# Fitting an antibody to a lysine-rich face of Aim41

Lysine is an awkward thing to bind: its charged tip favors water or an acid, while its hydrocarbon stem favors nonpolar company. This site on Altered inheritance of mitochondria protein 41 (Aim41), from Saccharomyces cerevisiae, scatters lysines among hydrophobic and polar residues on a mostly helical surface, so a binder has to suit several kinds of chemistry at once.

The target sequence: MLSAIKNKEIALKGKSADEYSLYDMYSKLISQRKDSINEFLANKRDDLVAKEQGEMDIIKKYMDQLPVSSELDIDQNVKKLLDALKTKAGEKKVQIKEIMGEIDWKSLPTEWKTSPTAIKNSIVKQFKEIFK

The starting antibody Fv, with heavy-chain and light-chain variable domains: VH: QVQLVQSGAEVKKPGASVKVSCKASGYTFTDHYMHWVRQAPGQGLEWMGYINTDSGDTKYHQNFKDRVTMTRDTSISTAYMELSRLRSDDTAVYYCARGLVYAVPDSFFEYWGQGTTVTVSS VL: DIVMSQSPSSLSASVGDRVTITCKSSQSIYDYDIEANDLAWYQQKPGKSPKLLIYWADYLDSGVPDRFSGSGSGTDFTLTISSLQPEDFATYYCQQIGNGTTFGQGTKLEIK

Computed backbone of the complex, before any changes:
């Protein structure tokens, strides 16, 4: 795991690096570790849970060094956008697919210093609570 | 209206190659990944891979990695899937499919082409 | 690959019946980044392309009738048709996108 992360960083060194690509890779690795933790908790393997948590903490440390927005900042920006879209919709029922179509995908990733995947993830995570 | 229009049916012999086209309209072609899915007669759906229509980067399922090539021509909003060294069990309907979300590779398929029947027989 | 197992393989039902179709994944497809499940349901009629019905397990696609609903989490998922209509006789597929992309083998719903 750590070797794959370092190899990817080495391969990108000295090039016009795509920090959003690295951020998305780290996010996927964290998601995989969360899946493993749930499986190990179900099997009462606290030793393996601790190992996976330790690897997640290392991955988060690499993510924090990237010149991209934090998950909190992205979630705050998305919340403001969704709140505005909810107000615009008024009493109309809104499907998440329509929200996805309203996003300025050409400009917001650059403006918010994040990837389209991170924006999509934050929208899906917040949609039900905001549009209930 | 989003439309995906595929090339016509093909009949091939074992060992040949087939190249299926998928012309997109009703949206900005480079805004979405294009996926390819096949369905053998009487069988279910099998994901083959995707192409990032903007960059040209691809990801293939391991079952097809050594035989499939996915390309696109952004000037005519068309994606292509080429399958080489055809076998009789490659007989199937081949679909192009577009994902739900802008610029995200892993997706549910909101729009599908009409399908292209490829028959491989001696 | 995550294996998606659908049940039953086929079933016969009458107009007006309540129908349930299940899909079980070989591992959890709950996605912590989105706090939802990476699962969709499709309808396919003979000679036609698949049609998206439900995505992220319980979001109904636009233009899909309210009699369709999705439920479940983790590994066990259900598609429900609350009152079967003549146009609902088709084959139904689940799809996961949690790790790669795989489809269930299909459930054929036939008129009784």
């Amino acid at each position: 795991m750590l070797s794959a992360i370092k190899n990817k960083e080495i391969a990108l060194k000295g090039k016009s690096a795509d920090e959003y690509s690295l951020y998305d890779m780290y996010s996927k690795l964290i998601s995989q570790r969360k899946d493993s933790i749930n499986e190990f908790l179900a099997n009462k393997r606290d030793d393996l849970v601790a190992k996976e948590q330790g690897e997640m903490d290392i991955i988060k440390k690499y993510m924090d060094q990237l010149p991209v927005s934090s998950e909190l900042d992205i979630d705050q920006n998305v919340k403001k956008l969704l709140d505005a879209l909810k107000t615009k919709a008024g009493e109309k029922k809104v499907q998440i697919k329509e929200i996805m179509g309203e996003i300025d995908w050409k400009s917001l990733p650059t403006e918010w210093k994040t990837s389209p995947t991170a924006i999509k993830n934050s929208i899906v995570k917040q949609f039900k609570e905001i549009f209930k | 209206q989003v439309q995906l229009v595929q090339s016509g049916a093909e009949v091939k012999k074992p060992g040949a190659s087939v190249k299926v086209s998928c012309k997109a309209s009703g949206y900005t072609f480079t805004d979405h990944y294009m996926h390819w899915v096949r369905q053998a007669p009487g069988q279910g759906l099998e994901w083959m891979g995707y192409i990032n229509t903007d960059s040209g980067d691809t990801k293939y399922h391991q079952n097809f990695k050594d035989r499939v090539t996915m390309t696109r021509d952004t000037s005519i909003s068309t994606a292509y899937m080429e399958l080489s060294r055809l076998r009789s069990d490659d007989t199937a309907v081949y679909y192009c499919a577009r994902g739900l979300v802008y610029a995200v590779p892993d997706s549910f398929f909101e729009y599908w082409g009409q399908g292209t029947t490829v028959t491989v027989s001696s | 690959d995550i294996v998606m197992s659908q049940s039953p393989s086929s079933l016969s039902a009458s107009v007006g019946d309540r129908v349930t179709i299940t899909c079980k994944s070989s591992q959890s497809i709950y996605d912590y980044d989105i706090e939802a499940n990476d699962l969709a349901w499709y309808q396919q009629k003979p000679g036609k392309s698949p049609k998206l019905l439900i995505y992220w397990a319980d979001y109904l696609d636009s233009g899909v009738p309210d009699r369709f609903s999705g439920s479940g989490s983790g590994t066990d998922f259900t598609l429900t048709i609350s009152s079967l209509q003549p146009e609902d006789f088709a084959t139904y597929y689940c799809q996961q996108i949690g790790n790669g992309t795989t489809f269930g083998q299909g459930t054929k719903l036939e008129i009784k």

All structures here were predicted, and all changes in binding were computed from them rather than measured. Each variant was built on and compared with the best design so far, called the reference. Numbering runs sequentially along each chain and follows no antibody scheme.

## The tip of CDR-H3

Heavy-chain V104G removed a small branched side chain that rested against target T117. In this variant, the binder's predicted hold on the target was about the same, so the starting design remained the reference.

The glycine made no lasting contact, and the interface shifted around it. Heavy-chain Y102, for example, left target P116 and hydrogen-bonded to T117. Such exchanges may have offset the missing valine.

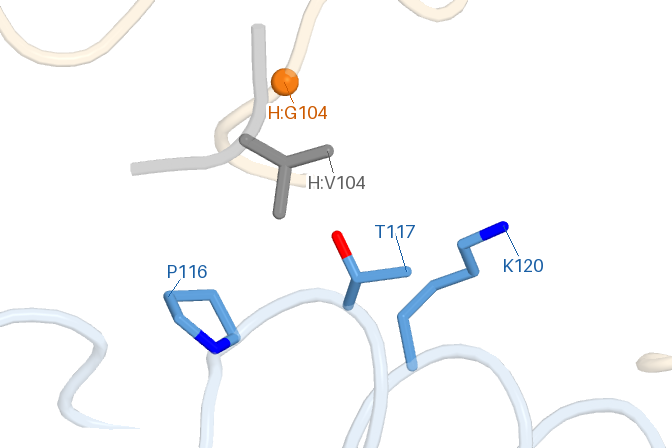
Heavy-chain V104G beside target P116, T117 and K120, with the old side chain in gray, the new one in orange and target residues in blue. Here and below, any dashes link polar atoms that lie close in one sampled model; only those that persist from model to model count as bonds in the text.

## CDR-L1 against the helices

Light-chain Y32E put an acid in place of a tyrosine that lay against target K34 and N38 and hydrogen-bonded to N38. Were it adopted, the model predicted, the target would be held more weakly, and it was set aside.

The glutamate found no steady partner, even with target K34 nearby. It may have paid both for the lost contacts and for bringing negative charge toward target D35.

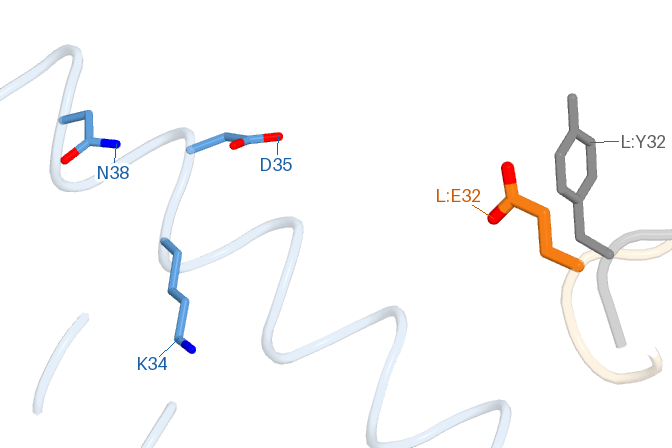
Light-chain Y32E with target K34, D35 and N38.

Light-chain I34A trimmed an isoleucine that touched target N121 and V124. When it was introduced into the reference, predicted binding was essentially unchanged, and the isoleucine stayed.

Alanine reached both residues, and its backbone formed a hydrogen bond with that of target K125. The full bulk of isoleucine appeared dispensable.

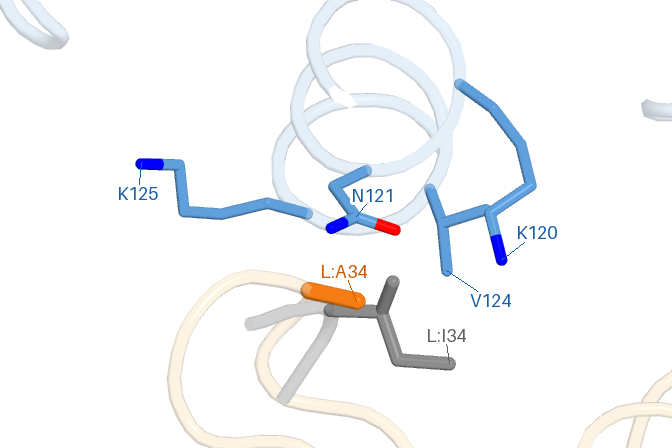
Light-chain I34A with target K120, N121, V124 and K125.

Light-chain I34S replaced the same isoleucine, next to target N121 and V124, with a small polar residue. In this variant, the binder's computed hold was far weaker, and the mutation was dropped.

The model could not place the antibody reliably, leaving no contacts to interpret. Since alanine was tolerated, size alone was an unlikely cause. A hydroxyl may have been costly to bury beside target V124.

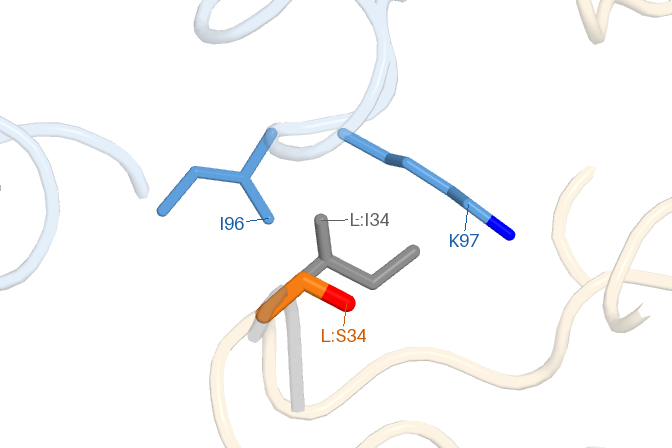
Light-chain I34S with target I96 and K97, the reference binder overlaid on the variant's pose.

Light-chain E35K reversed the charge of a glutamate that leaned on target K125. With this mutation adopted, the target was expected to be held far more weakly, so the reference stood.

No dependable binding arrangement emerged. Repulsion between the new lysine and target K125 was one plausible contributor.

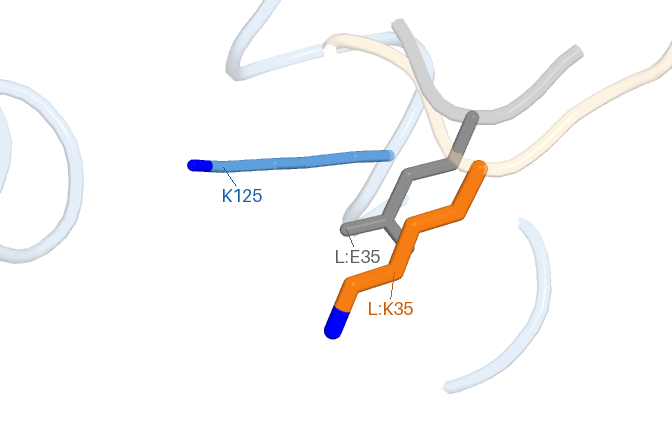
Light-chain E35K with target K125.

Light-chain E35Y exchanged that glutamate beside target K125 for a neutral aromatic residue. When it entered the reference, modelled binding was greatly weakened, and it too was discarded.

The complex was again uncertain. Because tyrosine carries no positive charge, repulsion could not explain both results. The shared loss of an acid near target K125 was a likelier cause, although the glutamate had shown no salt bridge.

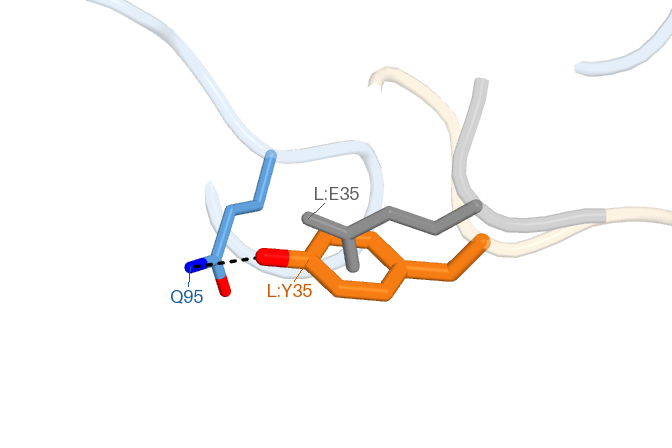
Light-chain E35Y with target Q95, the reference binder overlaid on the variant's pose.

## CDR-L2 and CDR-L3

Light-chain D61E lengthened, by one methylene, a CDR-L2 acid that formed a salt bridge with target K97. The variant's predicted grip was effectively the same, and aspartate was retained.

Glutamate kept the bridge and also packed against the lysine. Elsewhere, heavy-chain D57 gained a salt bridge to target K15, while heavy-chain D31 lost one to target K106. The flexible target K97 seemed able to meet an acid of either length.

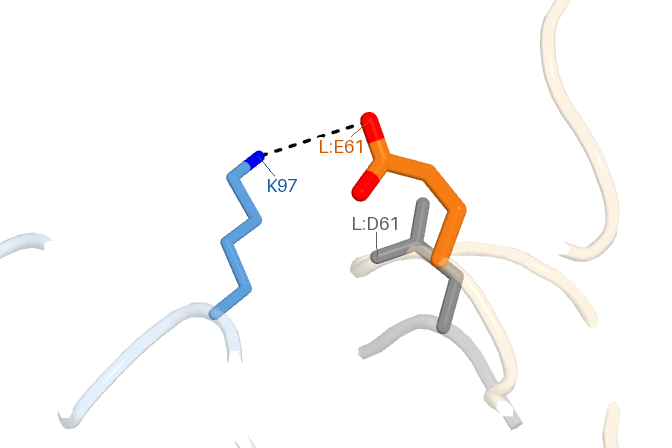
Light-chain D61E with target K97.

Light-chain G98Y placed a large side chain in CDR-L3, where glycine only grazed target K28. Adopting it was predicted to hold the target more tightly, and this variant became the reference.

The tyrosine lay against target Q32 and hydrogen-bonded to the backbones of target S31 and Q32, while its own backbone bonded to target K28. It probably helped by reaching a stretch of helix that glycine could not, with a ring for packing and a hydroxyl for polar contacts.

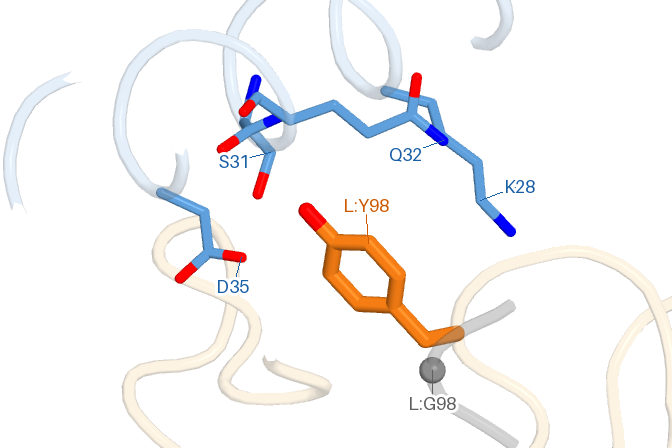
Light-chain G98Y with target K28, S31, Q32 and D35.

Light-chain Y59F removed the hydroxyl from a CDR-L2 tyrosine nestled against target I96, F127 and K128. When it was introduced into the new reference, computed binding fell sharply, so tyrosine stayed.

The variant had no trustworthy predicted placement. The earlier contacts did not explain this, since phenylalanine should offer similar packing and the hydroxyl had shown no hydrogen bond to the target.

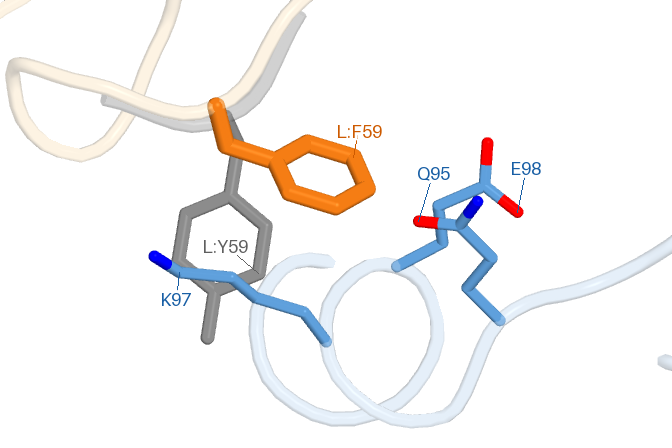
Light-chain Y59F with target Q95, K97 and E98, the reference binder overlaid on the variant's pose.

## CDR-H3 at the methionine and tryptophan patch

Heavy-chain V101I enlarged a valine that sat against target M100, W105 and K120. In this variant, the modelled hold was about equal to the reference's, and the mutation was not kept.

Isoleucine touched the same residues, suggesting that there was room for an extra carbon but little to gain from it.

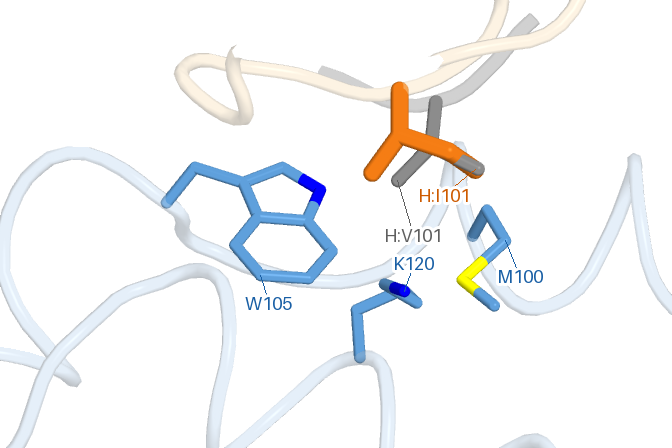
Heavy-chain V101I with target M100, W105 and K120.

Heavy-chain Y102P substituted proline for a tyrosine that contacted target W105. With proline in place, the target was expected to be held more tightly, and the mutation joined light-chain G98Y in the reference.

Proline met both M100 and W105 of the target. Heavy-chain A103 also reached that tryptophan, and heavy-chain L100 regained a contact with target K97. Proline restricts the backbone and sits well against aromatic rings, so it may have settled the loop more snugly onto this patch.

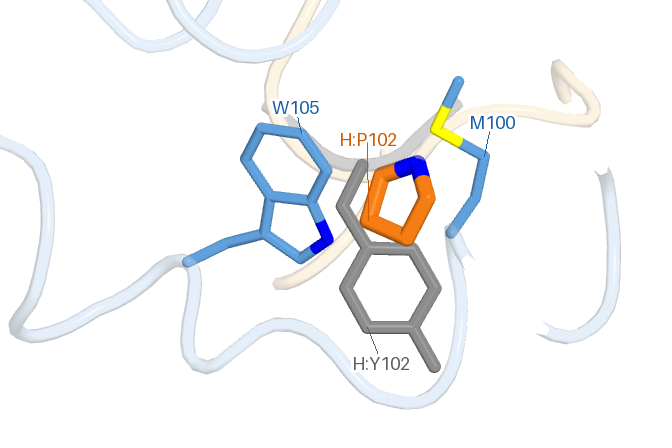
Heavy-chain Y102P with target M100 and W105.

## Charges in CDR-L1 and CDR-H3

Light-chain Y32R replaced a tyrosine that now rested on target K34 and D35 and hydrogen-bonded to N38. When it was introduced, predicted binding stayed much the same, as did the reference.

Arginine lost those contacts and sat near the like charge of target K34. New interactions elsewhere may have compensated: heavy-chain T30 and D57 engaged target K106 and K15, respectively, and light-chain D33 bonded to target S31. The ring thus seemed replaceable, hinting that glutamate's charge had mattered earlier, though that variant had a different reference.

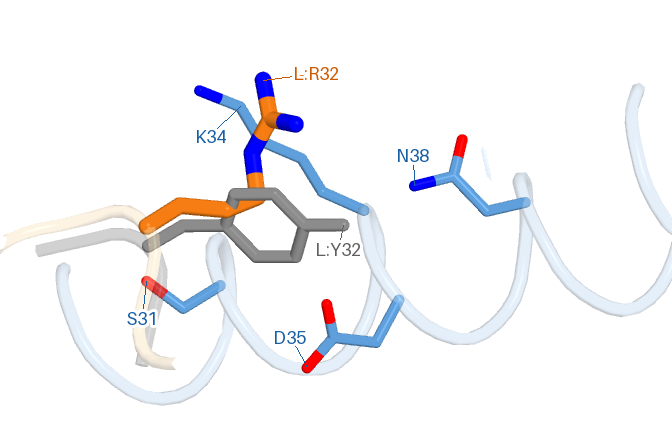
Light-chain Y32R with target S31, K34, D35 and N38.

Light-chain D33N turned an aspartate lying against target N121 into a neutral amide of similar size. In this variant, the binder's predicted hold was far stronger, and it became the reference.

Asparagine kept that contact, packed against target S27 and hydrogen-bonded to its backbone. Nearby, light-chain S28 gained contact with target D35, and light-chain Y32 and Y98 with target S31. An amide can donate a hydrogen bond to a backbone carbonyl, which a charged aspartate cannot, and it sheds water more cheaply. Both properties probably helped seat the loop.

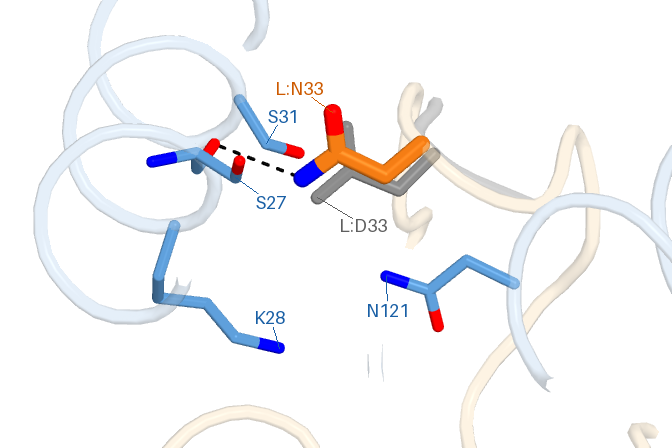
Light-chain D33N with target S27, K28, S31 and N121.

Heavy-chain E110D shortened a CDR-H3 acid that formed a salt bridge with target K97. Were it adopted, the model indicated, the target would be held about as tightly, so glutamate remained.

Aspartate preserved the bridge and packed against the lysine. However, light-chain S62 lost its hydrogen bond to that lysine, and the positive heavy-chain R98 came close to it. These gains and losses may have cancelled.

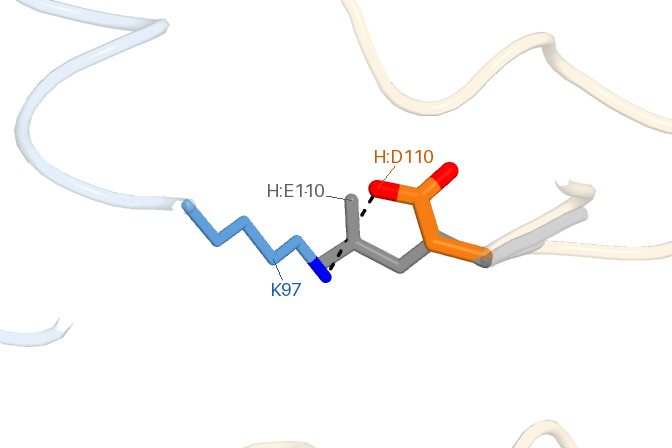
Heavy-chain E110D with target K97.

## The whole interface

The best design carried light-chain G98Y, heavy-chain Y102P and light-chain D33N. It was predicted to bind far better than the start, through a confidently modelled interface.

Its sequence: VH: QVQLVQSGAEVKKPGASVKVSCKASGYTFTDHYMHWVRQAPGQGLEWMGYINTDSGDTKYHQNFKDRVTMTRDTSISTAYMELSRLRSDDTAVYYCARGLVPAVPDSFFEYWGQGTTVTVSS VL: DIVMSQSPSSLSASVGDRVTITCKSSQSIYDYNIEANDLAWYQQKPGKSPKLLIYWADYLDSGVPDRFSGSGSGTDFTLTISSLQPEDFATYYCQQIYNGTTFGQGTKLEIK

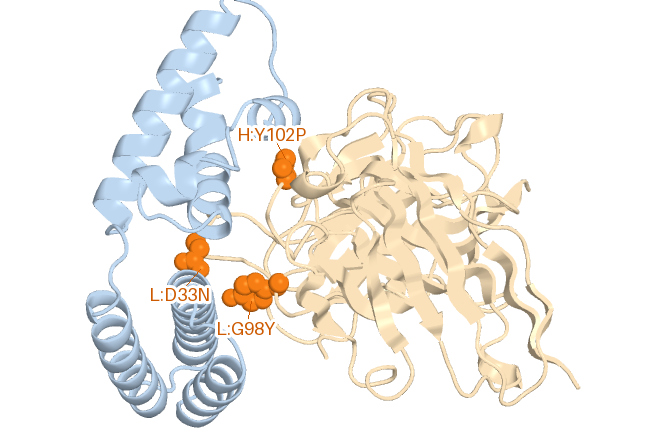
The final complex, with the target in pale blue, the binder in pale orange and side chains that differ from the start as orange spheres.

The predictions favored nonpolar packing supported by well-placed acids. Compact hydrophobic residues at heavy-chain 101 to 103, notably proline at 102, covered target M100, W105 and P116, while the aromatic light-chain W56 and Y59 covered target I96, V124 and F127. Acids met the target's lysines: heavy-chain D31 and D54 at K106, light-chain D31 and D38 at K28, and light-chain D58 at K128. Target K97 accepted either acid at light-chain 61 or heavy-chain 110.

Along the target helix from S27 to D35, the model preferred neutral side chains able to donate hydrogen bonds to the backbone, namely asparagine at light-chain 33 and tyrosine at light-chain 98. The light-chain changes it disfavored were glutamate at 32, serine at 34, lysine or tyrosine in place of E35, and phenylalanine in place of Y59. Even on this lysine-rich surface, negative charge was favored only at particular positions.